# Side-chain edits to a minibinder against a MIP18 family-like protein

The site on this target, a MIP18 family-like domain-containing protein from Companilactobacillus, places a loop rich in acidic residues beside a largely nonpolar helical surface. A binder has to cover the nonpolar groups while leaving the neighboring charges and backbone groups with either polar partners or access to water.

Target sequence: MDDKIMIIKNHLSEVIDPDMELDIINLGLIYDIELNQDICNIKMTMPTRSCQFGESITQNVIKAVEKIDFVSKCNLEMVWTPVWTKERMSKIARMTLGV

Starting minibinder, 78 residues: SPDLAIFEGLSPAEIARDIRRYRRKVALYRRFIRRLQRYLARNPGNSPDARIARRLLRRSQRLKRRYQRLIRIAKALQ

Here is the predicted structure of the unmutated complex.
């Protein structure tokens, strides 16, 4: 199970937020990953509710996860609590952005 | 060319706006690269953080080159 979650995270790390130009894993935008047999349920957020790239990013998340051979379906839920802050970013992402 | 198709049907003003946007992205990636290279010079080895930094460095270099290429194509269309 941990190996499968790590594979899903690795695929998600290819999804870039076009405003910040860093991947959504390092930005801390993925709040939950659940794999139930071959169904992957993801909860994610955006830095703001009005992000103009939200639709393209959600499509890219689904594509990245559904490429995985043990995943037949990716269900994506956009969540707004807890509110995202830069403290959710990885240390390297914060250093790279200078925040 | 897929890169040339990005500019198909754009007005001169729209192409100029894209060039300005791409230049900002190149500048951003240059800053990312500088910071990541500094971190890796100070942190030789294979820690989890160093692995993240190397992955981000490679991606930043690749995306910088992509946007530099798009600028060249856009300028040739002006």
């Amino acid at each position: 199970m941990d190996d499968k979650i790590m594979i899903i995270k690795n695929h998600l790390s290819e999804v870039i937020d076009p405003d910040m130009e860093l991947d959504i894993i390092n930005l801390g935008l993925i709040y939950d990953i659940e794999l139930n047999q071959d169904i992957c349920n993801i909860k994610m957020t955006m830095p703001t509710r009005s992000c103009q790239f939200g639709e393209s990013i959600t499509q890219n998340v689904i594509k990245a996860v559904e490429k995985i051979d043990f995943v037949s379906k990716c269900n994506l839920e956009m969540v707004w609590t807890p509110v995202w802050t830069k403290e959710r970013m990885s240390k390297i992402a914060r250093m790279t952005l200078g925040v | 060319s897929p890169d040339l198709a990005i500019f198909e049907g754009l007005s001169p003003a729209e192409i100029a706006r894209d060039i300005r946007r791409y230049r900002r992205k190149v500048a951003l990636y240059r800053r990312f690269i500088r910071r990541l290279q500094r971190y890796l010079a100070r942190n030789p080895g294979n820690s989890p953080d160093a692995r993240i930094a190397r992955r981000l460095l490679r991606r930043s270099q690749r995306l910088k080159r992509r946007y530099q290429r798009l600028i060249r194509i856009a300028k040739a269309l002006q």

All structures and effects on binding described here are computed predictions, not laboratory measurements. Each step edits the parent, meaning the best design so far, and is compared with it. Target residues are labelled as such, and all others belong to the binder.

## Step 1: Y to R at position 29, L to M at position 36

In helix 2, Y29 rests against target E21 and hydrogen-bonds to it, while L36 touches target T96. As long as both edits are included, the binder is predicted to fall far short of the parent. The variant has no reliable modelled placement, so its contacts are unknown, and neither edit can be singled out.

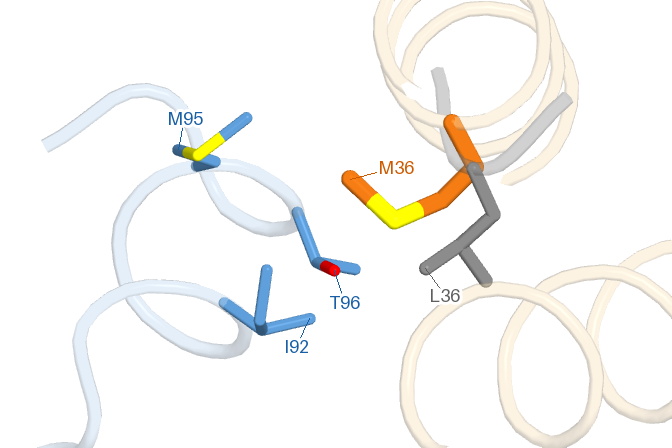
L to M at position 36 near target I92, M95 and T96, with the old side chain gray, the new one orange and target residues blue. Dashes in these pictures mark polar contacts in a single prediction; the text follows the consensus of the predictions, so the two can differ.

## Step 2: F to L at position 32, Y to E at position 67

F32 in helix 2 spans target E21, L22, T96 and L97, while Y67 in helix 3 only grazes target E21. The pair is predicted to be strongly affinity-reducing, and no dependable complex emerges. Leucine may be too small to replace the ring, or the new carboxylate may repel target E21.

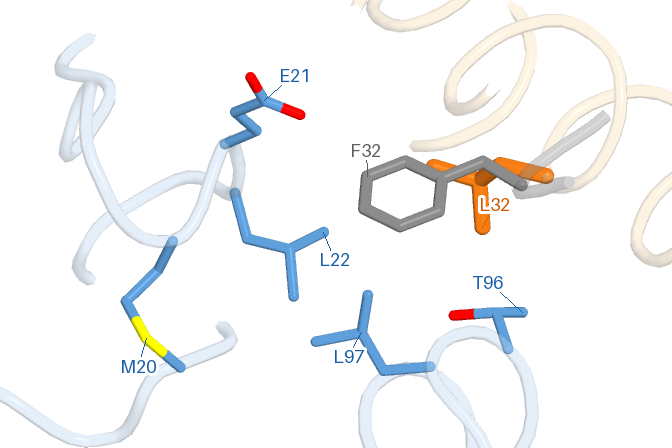
F to L at position 32, with target E21, L22, T96 and L97.

## Step 3: F to H at position 32

This edit changes only F32, which links target loop residues E21 and L22 to target helix residues T96 and L97. The computed binding verdict is unfavorable. H32 retains only target T96, suggesting that a smaller, more polar ring cannot bridge the two surfaces.

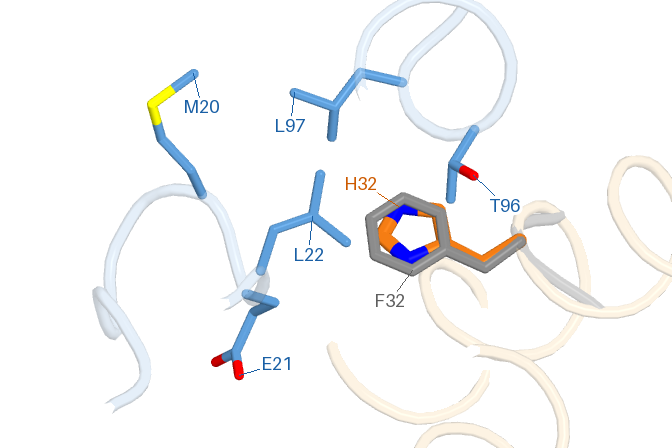
F to H at position 32, with target E21, L22, T96 and L97.

## Step 4: D to M at position 49

D49 in helix 3 forms a salt bridge with target K91 and touches target I92. Against the target, the modelled variant performs far worse than the parent. M49 touches both residues but cannot pair with the lysine's charge, and L56 loses target L22. The missing salt bridge is the likely cause.

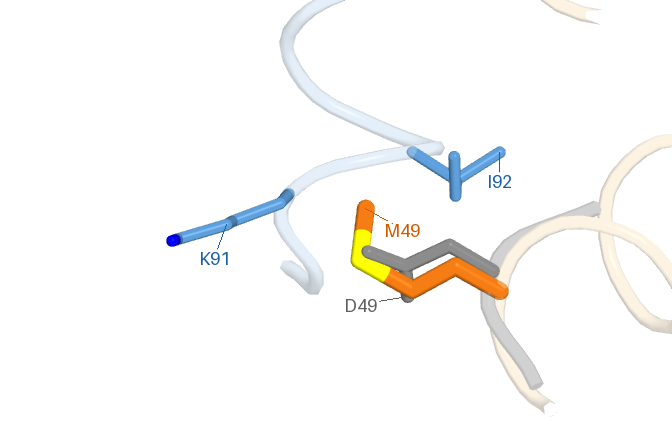
D to M at position 49, beside target K91 and I92.

## Step 5: R to F at position 55, R to Q at position 59

In helix 3, R55 scarcely reaches target S13. R59 hydrogen-bonds to that residue's backbone, lies against target I16 and D23, and forms a salt bridge with the latter. Grafting both edits onto the parent improves its predicted grip, and both are carried forward.

F55 settles against target S13. Q59 keeps the arginine's packing and backbone bond, and replaces the salt bridge with hydrogen bonds to the side chain and backbone of target D23. L56 shifts from target L22 to target N26, I92 and A93, while R35 loses its bond to the target L97 backbone. Closer packing and well-matched hydrogen bonds may outweigh the lost charge pair, though the credit cannot be divided between the edits.

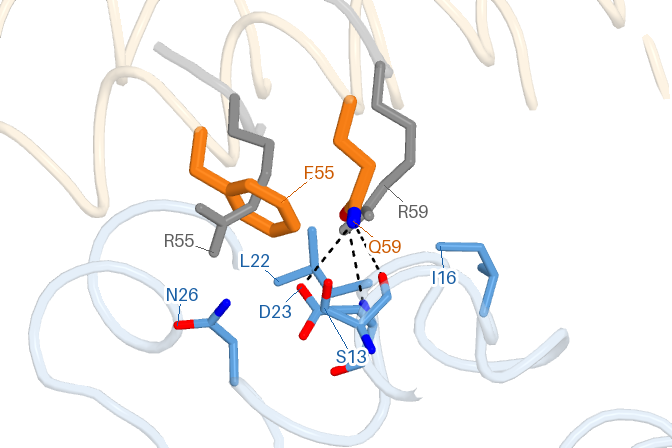
R to F at position 55 and R to Q at position 59, with target S13, I16 and D23.

## Step 6: R to S at position 66

R66 in helix 3 has no persistent contact with the target. With serine in its place, the binder is expected to track the parent closely. S66 makes no lasting contact either, which probably explains the tolerance. The edit is not retained.

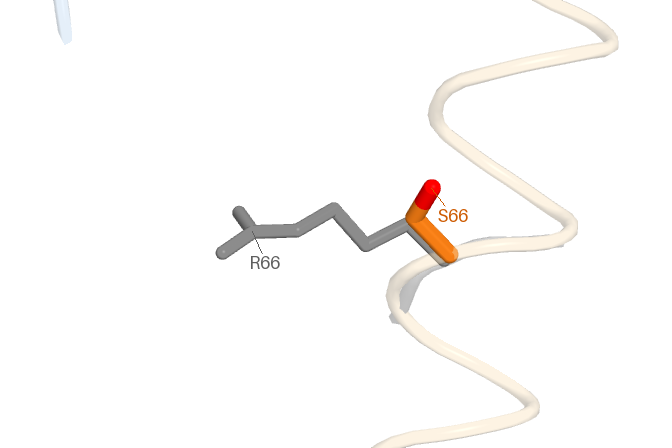
R to S at position 66, with no target residue near enough to draw.

## Step 7: L to G at position 36

L36 lies against target T96. The edit is computed to be strongly affinity-reducing. G36 has no stable contact, and Q59 loses its bond to the target S13 backbone. Removing the side chain probably leaves a gap, and glycine may also destabilize helix 2.

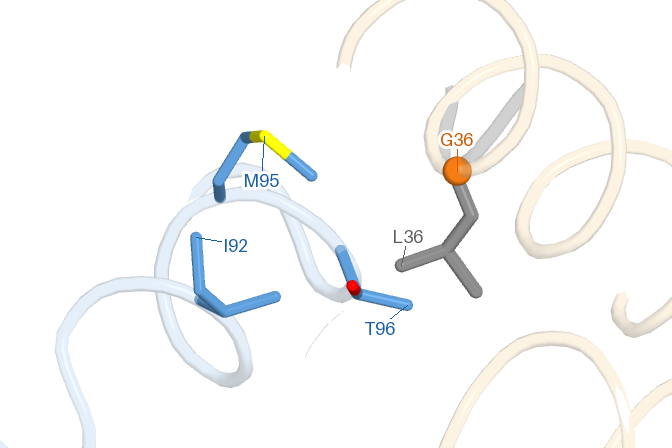
L to G at position 36, facing target I92, M95 and T96.

## Step 8: F to L at position 32, L to M at position 56

F32 bridges the target's loop and helix, while L56 meets target N26, I92 and A93. For this pair, the predicted binding verdict is highly unfavorable, with no trustworthy bound arrangement. Every variant lacking F32 has fared poorly, which casts suspicion on the loss of the ring without clearing M56.

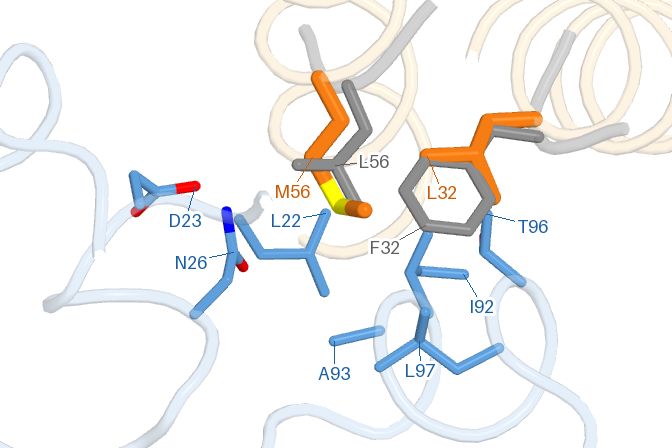
F to L at position 32 and L to M at position 56, with target L22, N26, I92, A93, T96 and L97.

## Step 9: D to N at position 49, L to Y at position 56

D49 pairs with target K91, and L56 sits among target N26, I92 and A93. In the prediction, this variant performs far worse than the parent.

N49 keeps only target I92. Y56 touches target L22, D23, N26 and I92, hydrogen-bonding to the aspartate and asparagine, and R35 gains contacts with target M95, L97 and G98. However, F55 and Q59 lose target S13, and Y29 loses a bond to the target E21 backbone. The added contacts apparently do not repay the lost salt bridge and the disturbance elsewhere.

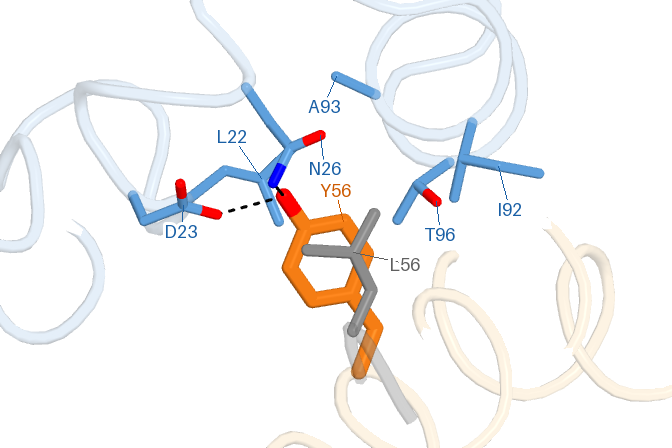
L to Y at position 56, with target L22, D23, N26 and I92.

## Step 10: D to E at position 49, L to A at position 56

These edits lengthen the acid facing target K91 and shorten the side chain touching target N26, I92 and A93. Grafting them onto the parent greatly loosens its predicted grip. The binder cannot be placed with confidence, so a misplaced charge and a cavity at position 56 are only possible explanations.

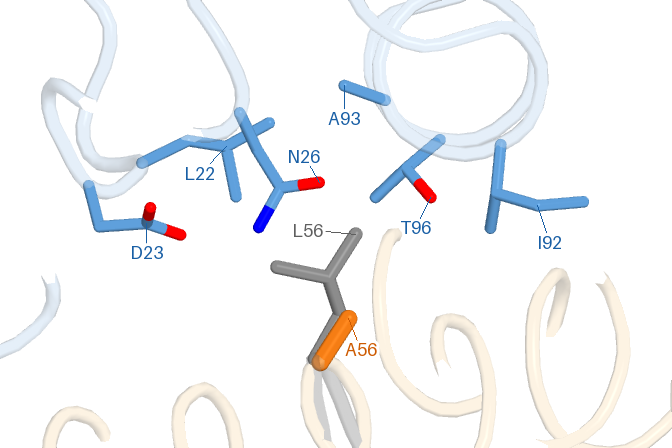
L to A at position 56, laid onto the parent's pose near target N26, I92 and A93.

## Step 11: I to H at position 52, Q to L at position 59

I52 in helix 3 touches target I92, and Q59 hydrogen-bonds to target S13 and D23. As long as both edits are present, the binder is expected to underperform the parent by a wide margin. H52 still meets target I92 and L59 still meets target I16 and D23, but the glutamine's hydrogen bonds disappear. That loss may be responsible, as may setting a polar ring against a nonpolar side chain.

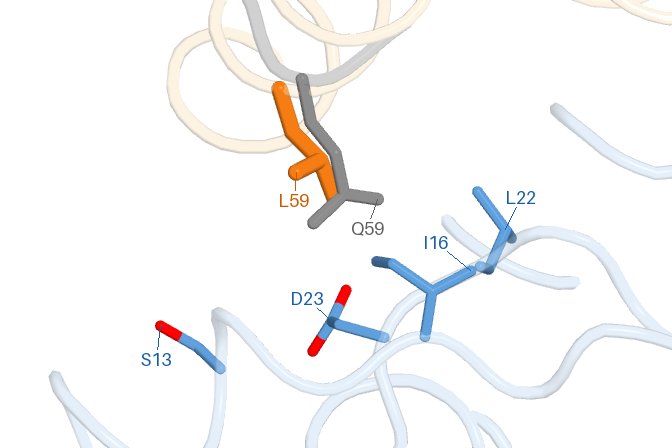
Q to L at position 59, with target S13, I16 and D23.

## Step 12: D to E at position 49, I to L at position 52

D49 and I52 both touch target I92, and D49 also pairs with target K91. These conservative edits are predicted to be affinity-reducing. Both new residues keep target I92 and L52 adds target N26, but the salt bridge is lost, as is the bond from Q59 to the target D23 backbone. The charge pair seems to depend on side-chain length, although the effect of E49 is not isolated.

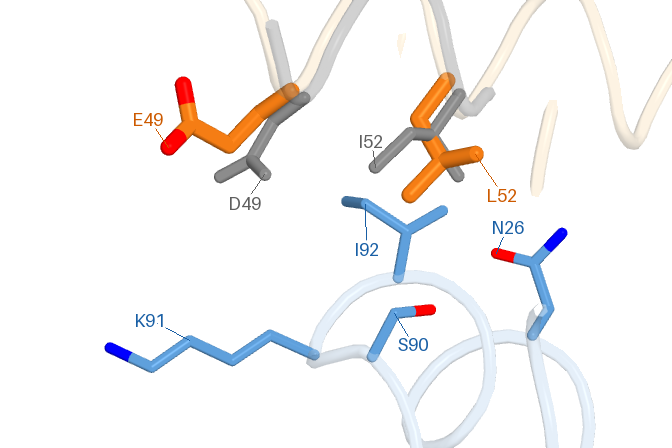
D to E at position 49 and I to L at position 52, with target N26, K91 and I92.

## Step 13: Y to N at position 29

In the parent, Y29 lies against target E21 and hydrogen-bonds to its side chain and backbone. The computed binding verdict is favorable, and the variant becomes the parent.

N29 keeps only the side-chain hydrogen bond, but Y67 now touches target E21 and hydrogen-bonds to it. R35 regains the target L97 backbone, while Q59 releases that of target S13. The smaller amide plausibly makes room for Y67, letting both helices engage the glutamate.

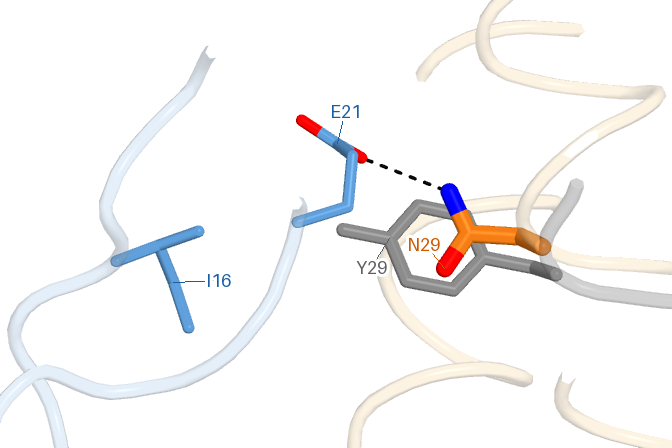
Y to N at position 29, with target I16 and E21.

## Step 14: K to A at position 25

K25 in helix 2 hydrogen-bonds to the target P18 backbone and lies along target E21, forming a salt bridge. Against the target, the variant is predicted to perform far worse than the parent, and its placement is uncertain. Alanine has neither the reach nor the charge of lysine, so an anchor on the acidic loop is probably lost.

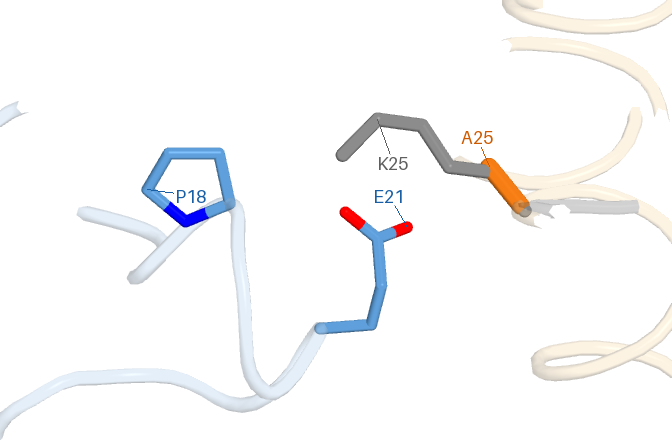
K to A at position 25, laid onto the parent's pose beside target P18 and E21.

## Step 15: D to E at position 49, L to F at position 63

D49 pairs with target K91, and L63, further along helix 3, touches target I16. Adding both edits to the parent loosens its modelled grip. F63 reaches target E21 as well as I16, but E49 keeps only target I92, and Q59 packs less closely with target D23. The salt bridge is again a likely factor, though the bulkier F63 may contribute.

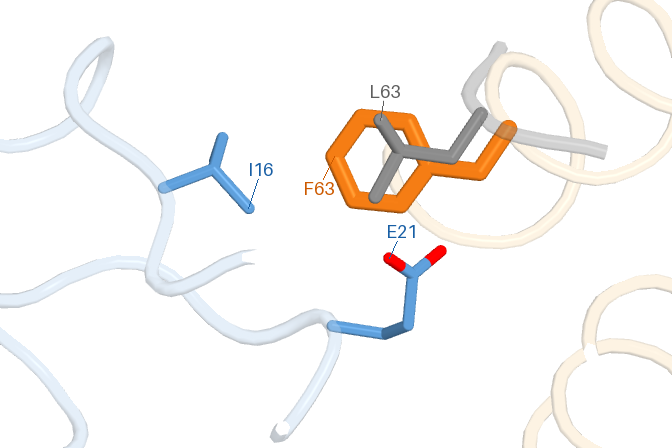
L to F at position 63, with target I16 and E21.

## Step 16: A to I at position 53

A53 in helix 3 lightly brushes target I92. With isoleucine here, the binder is predicted to fall well below the parent. No reliable complex is available to explain the large drop, but a branched side chain may not fit the space.

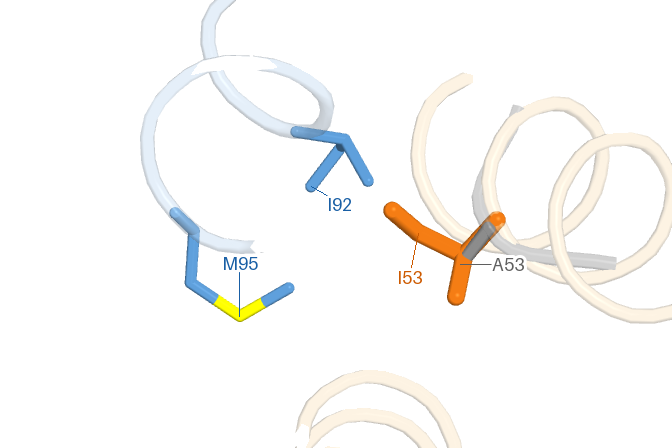
A to I at position 53, laid onto the parent's pose near target I92 and M95.

## Step 17: L to Y at position 28

L28 in helix 2 rests on target E21. The edit is modelled as strongly affinity-reducing, and the new contacts cannot be established. The larger ring may crowd the target loop.

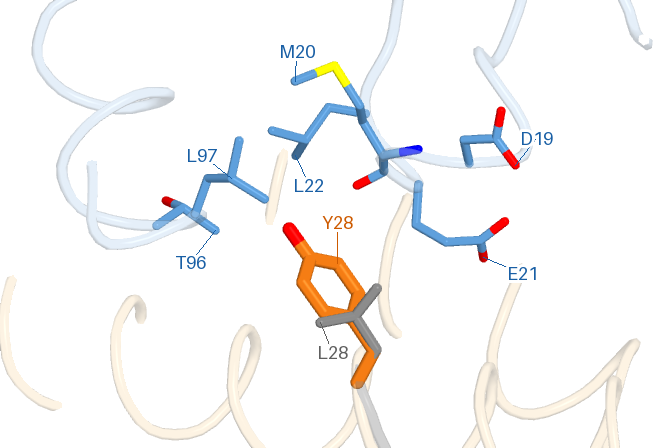
L to Y at position 28, laid onto the parent's pose near target D19, M20, E21 and L22.

## Step 18: Y to F at position 39, L to I at position 56

Y39 in helix 2 covers target I92 and M95, and L56 meets target N26, I92 and A93. The predicted binding verdict is neutral, and the parent is kept. F39 preserves the tyrosine's contacts, while I56 gives up only target A93. The hydroxyl appears dispensable, and an aliphatic residue of the same size seems acceptable at position 56.

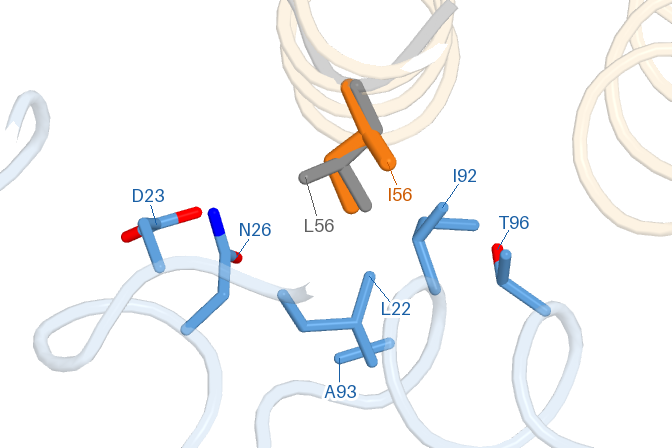
L to I at position 56, with target N26, I92 and A93.

## The resulting design

The best design comes from step 13 and carries Y to N at position 29, R to F at position 55 and R to Q at position 59. It is predicted to bind far better than the starting design, and its interface is modelled with confidence.

Final sequence: SPDLAIFEGLSPAEIARDIRRYRRKVALNRRFIRRLQRYLARNPGNSPDARIARFLLRQSQRLKRRYQRLIRIAKALQ

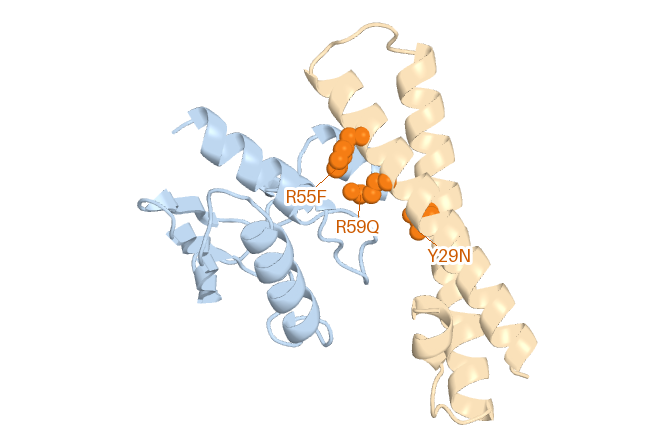
The whole final complex, with the target pale blue, the binder pale orange and side chains that differ from the start as orange spheres.

## What this target wants from a binder

Along the acidic loop, the predictions favor well-placed polar partners. Target E21 takes a lysine at position 25, a compact amide at 29 and a tyrosine at 67, with L28 alongside. Target D23 is served by glutamine at 59, favored in combination with phenylalanine at 55 against target S13, while L63 covers target I16.

Across the helical surface, the predictions favor closely fitted nonpolar side chains: phenylalanine at 32 to bridge loop and helix, leucine at 36, an aromatic ring at 39, isoleucine at 52, and leucine or isoleucine at 56. Polar contacts flank this patch, with R35 bonding to the backbone of target T96 and L97, and aspartate at 49 pairing with target K91.

The predictions argue against replacing D49, even with glutamate, against trimming K25, F32 or L36, and against adding bulk at 28 or 53. Preferences drawn from paired edits are less certain, and additional contacts alone do not ensure better predicted binding when existing polar interactions are lost.